The target is a DUF3455 domain-containing protein from Actinomycetes.

Target sequence: MKKKLTLALAVTALALGGSATAAASTSNGTPQAANQNNIPDEIKVPAGNKRIAVLKAVGVQIYTCTNGAFTFKQPAANLTDRHGRSKVIHNGGPTWTDLSDGSSVVGAVDKAVPDPKQKAIPQLLLHAASNSGGLDSDLGGVTFIQRLNTRGGLAPTGSCTEGAQLGVRYSADYTFWVKQ

Starting binder sequence: QLQFDNPDDLLEDLSRKIVEEDEEKLEILYELFEEGDLEGVANLLSDLGFSKEEIQEYAKAMQLFMV

All structures here are modeled, so every effect on binding is a prediction, not a measurement.

The first variant, V67I at the binder's C-terminus, underperforms the starting design by a wide margin in silico. Valine rests against target P94, W96 and L124, whereas with isoleucine the binder cannot be placed reliably. This spot may have little room for a larger side chain.

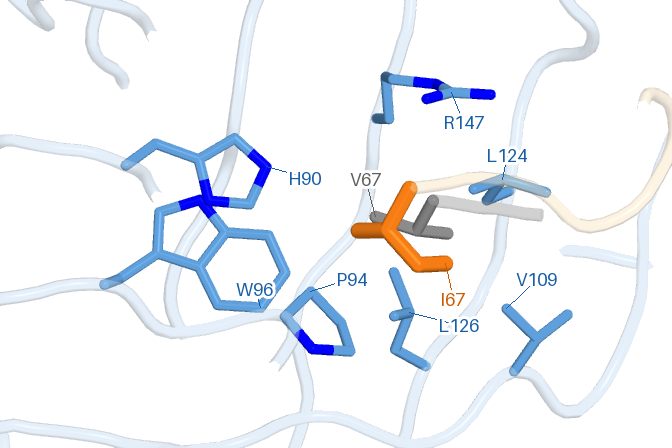
Binder V67I near target P94, W96 and L124, with the old side chain gray, the new one orange and target residues blue. In every panel, a dashed line is a polar contact in that particular model; only those that persist from model to model count as bonds in the text.

Pairing L64M in helix 4 with V67A gives a large predicted gain. Methionine keeps leucine's contact with target P122. Alanine gives up target L124 but still meets P94 and W96, and its backbone now hydrogen-bonds to target H90. Binder F65 also reaches target V109. A smaller terminal residue may let the backbone settle closer, though either mutation could be responsible. This becomes the working design.

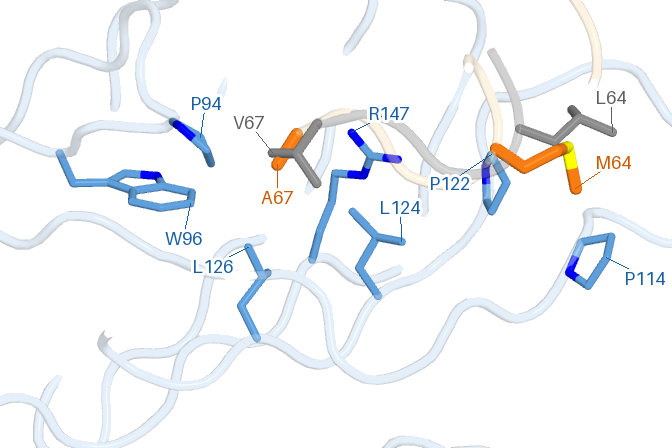
V67A and L64M with target P94, W96, P114 and P122.

Q63L with A67E is far inferior by the score, and no dependable binding mode emerges. Leucine cannot make the side-chain hydrogen bonds that binder Q63, in helix 4, forms with target Y63 and the A155 backbone. Glutamate brings charge to a position beside the nonpolar target P94 and W96. Either could be costly.

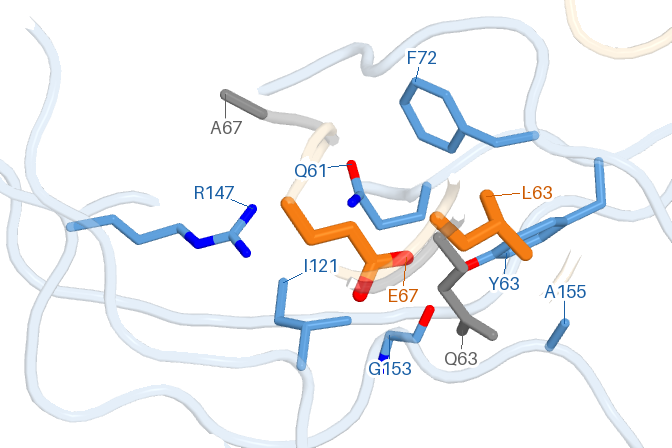
A67E and Q63L laid onto the earlier design's pose, with target Y63, F72, R147 and A155.

E39L, in helix 3, produces a predicted loss. Leucine lies against target T64, T71 and K73 but lacks glutamate's hydrogen bond to T64. The binder shifts, and its Q63 trades bonds to target Y63 and A155 for one to the F72 backbone. Position 39 seems to benefit from a polar group.

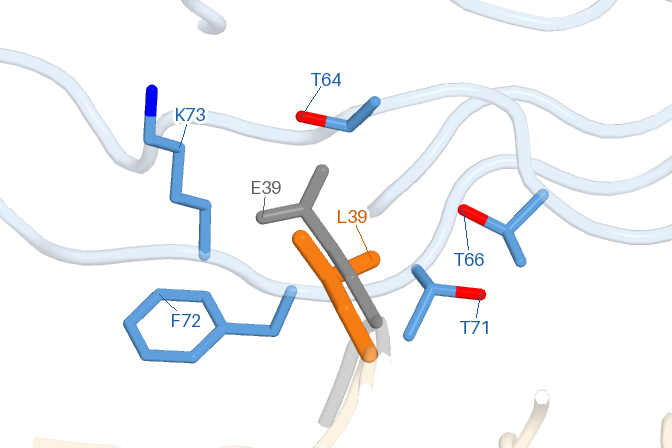
E39L beside target T64, T71 and K73.

The variant combining R16L in helix 1 and E23L in helix 2 underperforms in silico. Position 16 has no lasting target contact with either residue. Binder E23 forms a salt bridge with target K4, which leucine exchanges for packing against M1. Losing that charge pair may matter, but its effect cannot be separated from R16L.

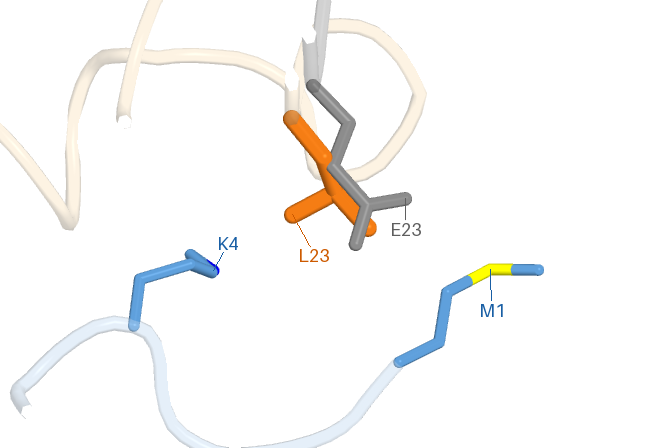
E23L with target M1 and K4.

With K52S in helix 4, the design is inferior by the score. Lysine grazes target N67 and G68, and serine only N67. Elsewhere, the binder's A42 backbone gains a hydrogen bond to target N67, while binder A67 loses target W96. These small changes offer no clear explanation.

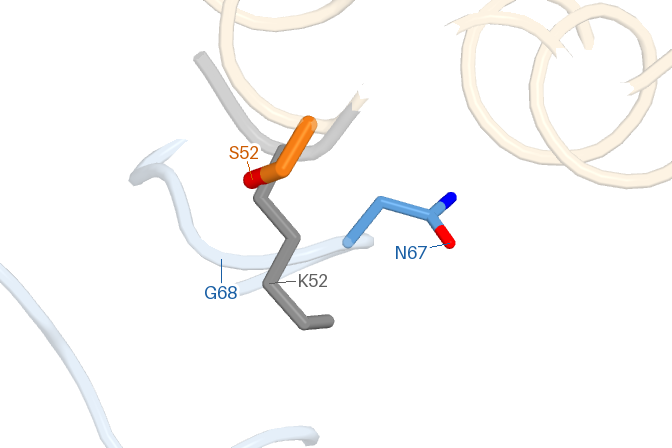
K52S near target N67 and G68.

E39Q together with A59V outperforms the working design in silico. Glutamine keeps the hydrogen bond to target T64, adds bonds to the T71 and F72 backbone, and lies against T66 and K73. Unlike glutamate, its amide both donates and accepts hydrogen bonds, which may suit this strand. In helix 4, valine turns alanine's glancing contact with target T71 into packing. The binder shifts, bringing its Q63 onto target T71 and F72, while its A42 and S46 loosen from target T66 and N67. Neither mutation is tested alone, and both carry forward.

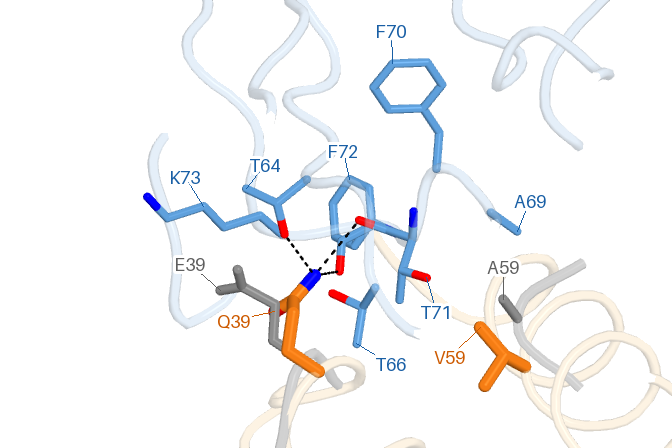
E39Q and A59V with target T64, T66, T71, F72 and K73.

Q63K causes a large predicted loss. Glutamine fits against target T71 and F72 and bonds to the F72 backbone, but the lysine variant has no trustworthy placement. A longer, charged side chain that cannot accept hydrogen bonds is probably a poor match for that backbone.

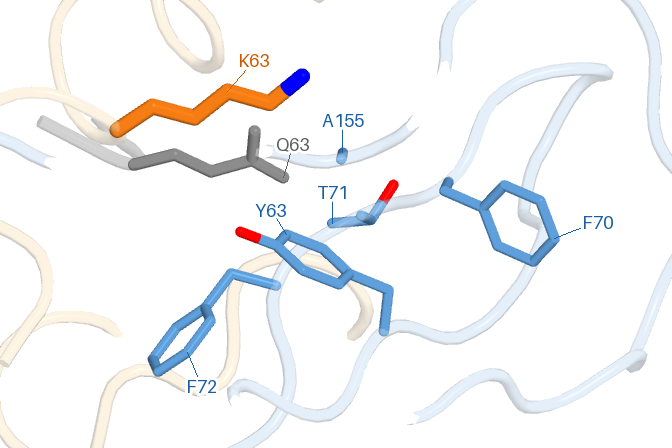
Q63K among target Y63, F70, T71 and F72.

By the score, I55H in helix 4 is far inferior. Both residues only brush target N67, yet binder Q39 loses its bond to target T64, and binder Q56 and V59 lose their packing against target A69 and T71. Isoleucine may support the helix arrangement that presents those residues.

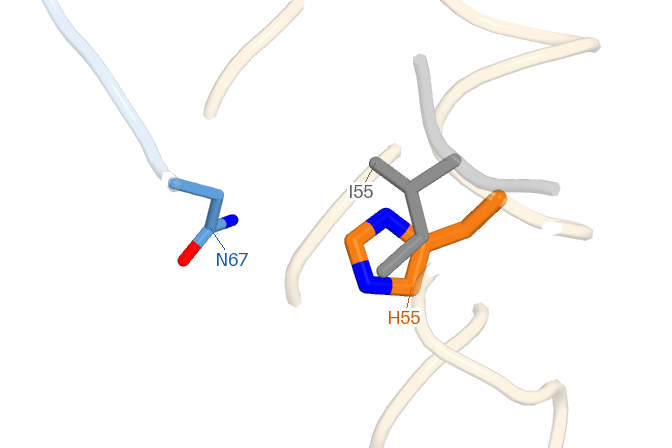
I55H next to target N67.

E12D in helix 1 leaves the prediction essentially unchanged. The charge is conserved and neither residue holds a steady contact with the target. The working design keeps E12.

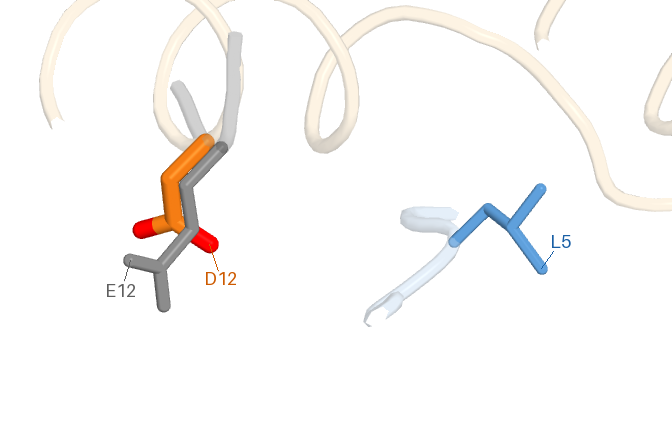
E12D shown with target L5.

Combining N43S in helix 3 with M66Y in the tail underperforms severely in silico. Binder N43 only skims target T66, while binder M66 leans on target F72 and bonds through its backbone to R147. The variant's placement is too uncertain to read new contacts. Tyrosine might crowd the tail, though serine could also contribute.

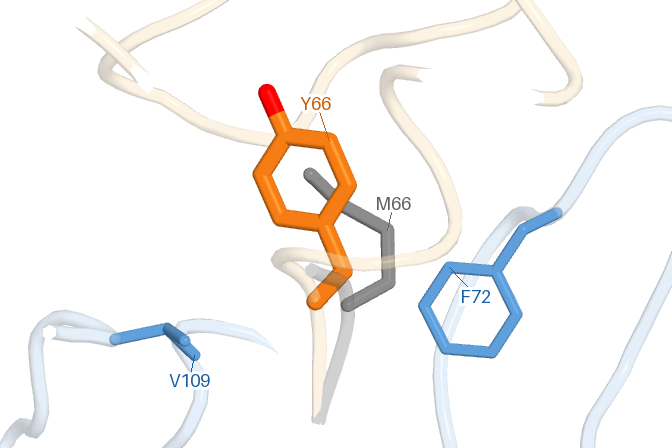
M66Y with target F72 and V109.

D8E, in helix 1, comes out about level by the score. Neither acidic residue engages the target consistently, and binder Q39 loses its packing against target K73 at no evident cost. The mutation is not kept.

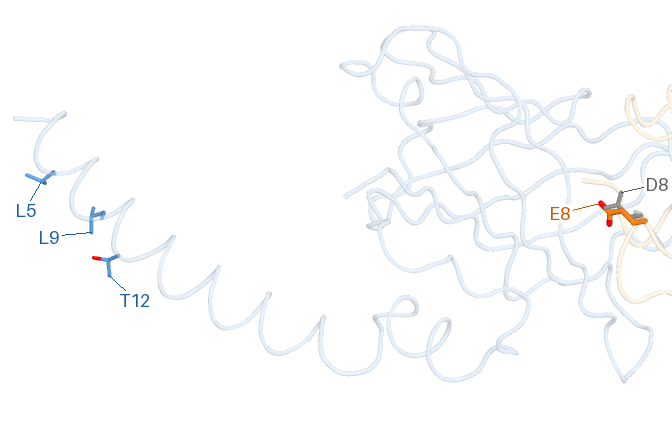
D8E shown with target L5, L9 and T12.

A42V plus Q63N yields a predicted gain. In helix 3, valine settles against target T66 and N67, which alanine scarcely reaches. Asparagine keeps an amide on a shorter side chain and bonds to the backbone of target F70 as well as F72. Binder S46 regains its bond to target N67, and binder P7 and V59 pick up target V109 and A69, respectively. Closer packing and better amide placement may both help, and the pair joins the working design.

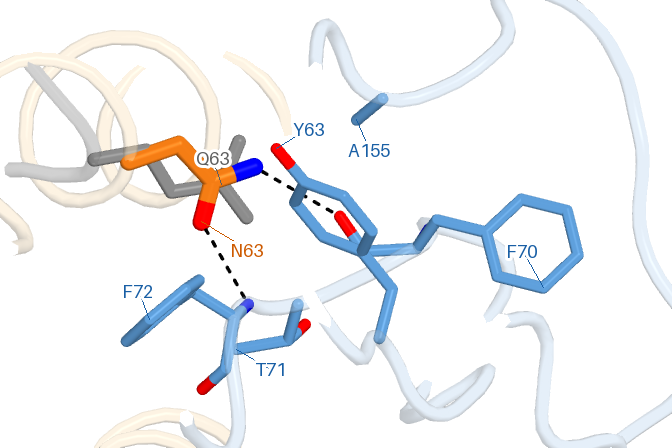
Q63N beside target Y63, F70, T71 and F72.

The variant with I55E and M66Y is inferior by the score. Position 55 still only grazes target N67, but tyrosine makes little contact with target F72, and the backbone bond to R147 is gone. The binder shifts, moving its A67 from target H90 and P94 toward Q61, Y63 and F72. This fits a tail displaced by bulk, although I55E may share the blame.

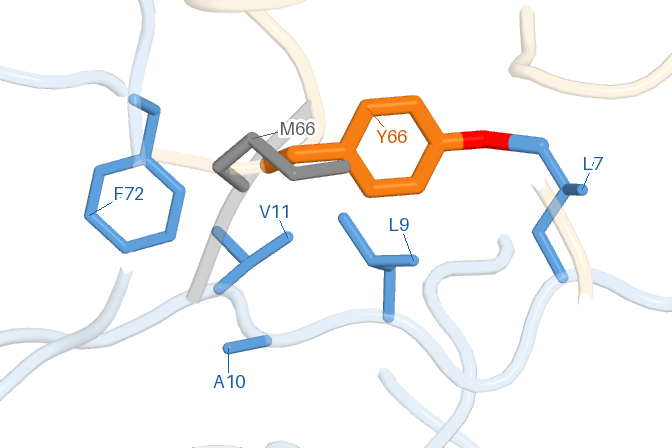
M66Y with target L7, L9, V11 and F72.

A large predicted loss follows from K52L with A67K. Leucine retains the faint contacts with target N67 and G68, and the new lysine keeps the backbone bond to target H90 and the packing against P94. Some contacts even appear elsewhere, including binder N43 with target N67, so the contacts do not explain the result.

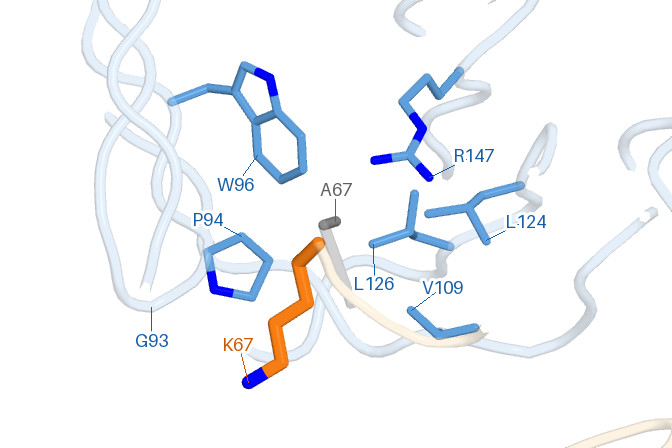
A67K among target P94, W96, L124 and R147.

P7N with S46Q underperforms in silico. In helix 1, asparagine loses proline's contact with target V109. In helix 3, glutamine preserves serine's hydrogen bond to target N67 and adds packing there, while binder Q39 comes off target T66. The lost packing may outweigh the new, but neither mutation is isolated.

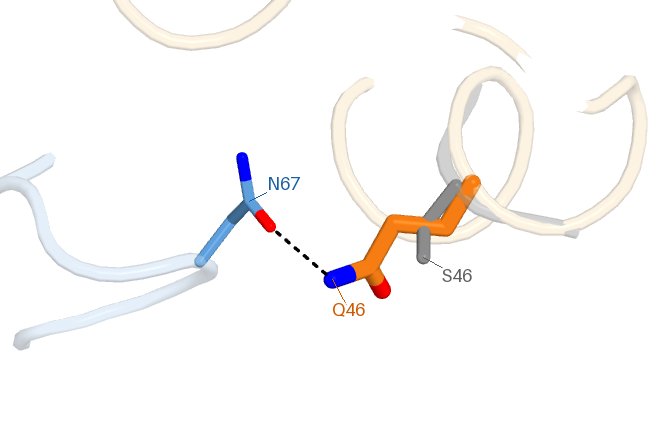
S46Q next to target N67.

M66G is superior to the working design by the score and is kept. Glycine surrenders methionine's packing against target F72, but its backbone now bonds to target Q61 as well as R147, and binder L38 takes up contact with F72. Removing the side chain plausibly gives the tail the space and flexibility to fit its backbone to the target.

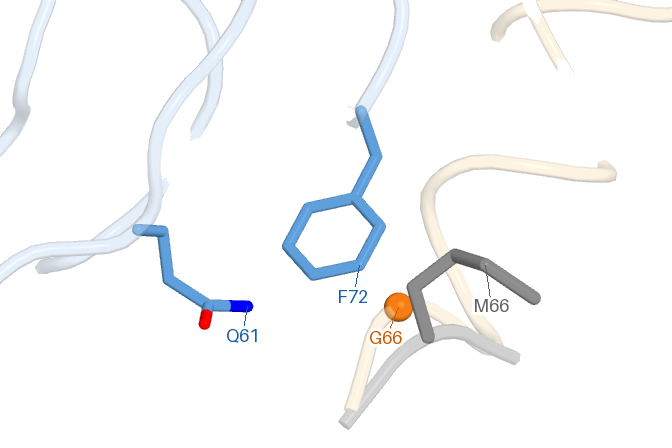
M66G with target Q61 and F72.

The best design overall carries E39Q, A42V, A59V, Q63N, L64M, M66G and V67A. It shows a large predicted gain over the start, and its interface is modeled with confidence.

Final binder sequence: QLQFDNPDDLLEDLSRKIVEEDEEKLEILYELFEEGDLQGVVNLLSDLGFSKEEIQEYVKAMNMFGA

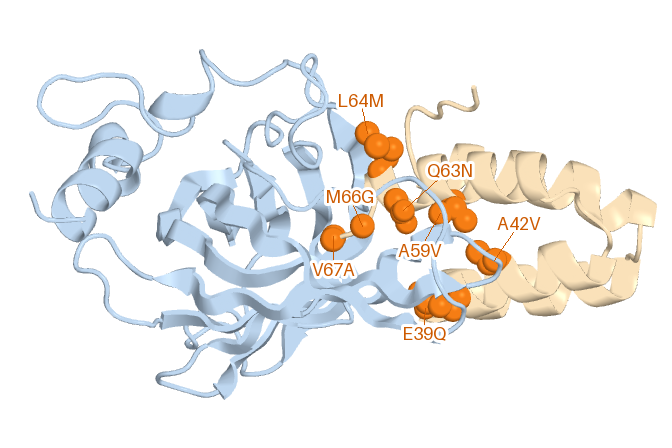
The whole final complex, with the target pale blue, the binder pale orange and side chains that differ from the start as orange spheres.

For this target, the predictions favor neutral amides that hydrogen-bond to the strand at target F70 to F72: glutamine at binder position 39 and asparagine at 63. Around them, they favor compact nonpolar residues, with binder V42 against target T66, N67 and T71, and binder V59 against target A69 and T71. Binder L38 covers target F72, and binder S46 supplies a small polar partner for target N67. Further packing comes from binder P7 on target V109, binder M64 on target P114 and P122, and binder F65 on target A112. At the tail, small residues are favored, with binder G66 and A67 offering their backbone to target Q61, R147 and H90.

Single mutations in the binder argue against leucine at 39, serine at 52, histidine at 55, lysine at 63 and isoleucine at 67. Tyrosine at 66, leucine at 63 and charged residues at 67 also look best avoided, though those predictions come only from paired mutations.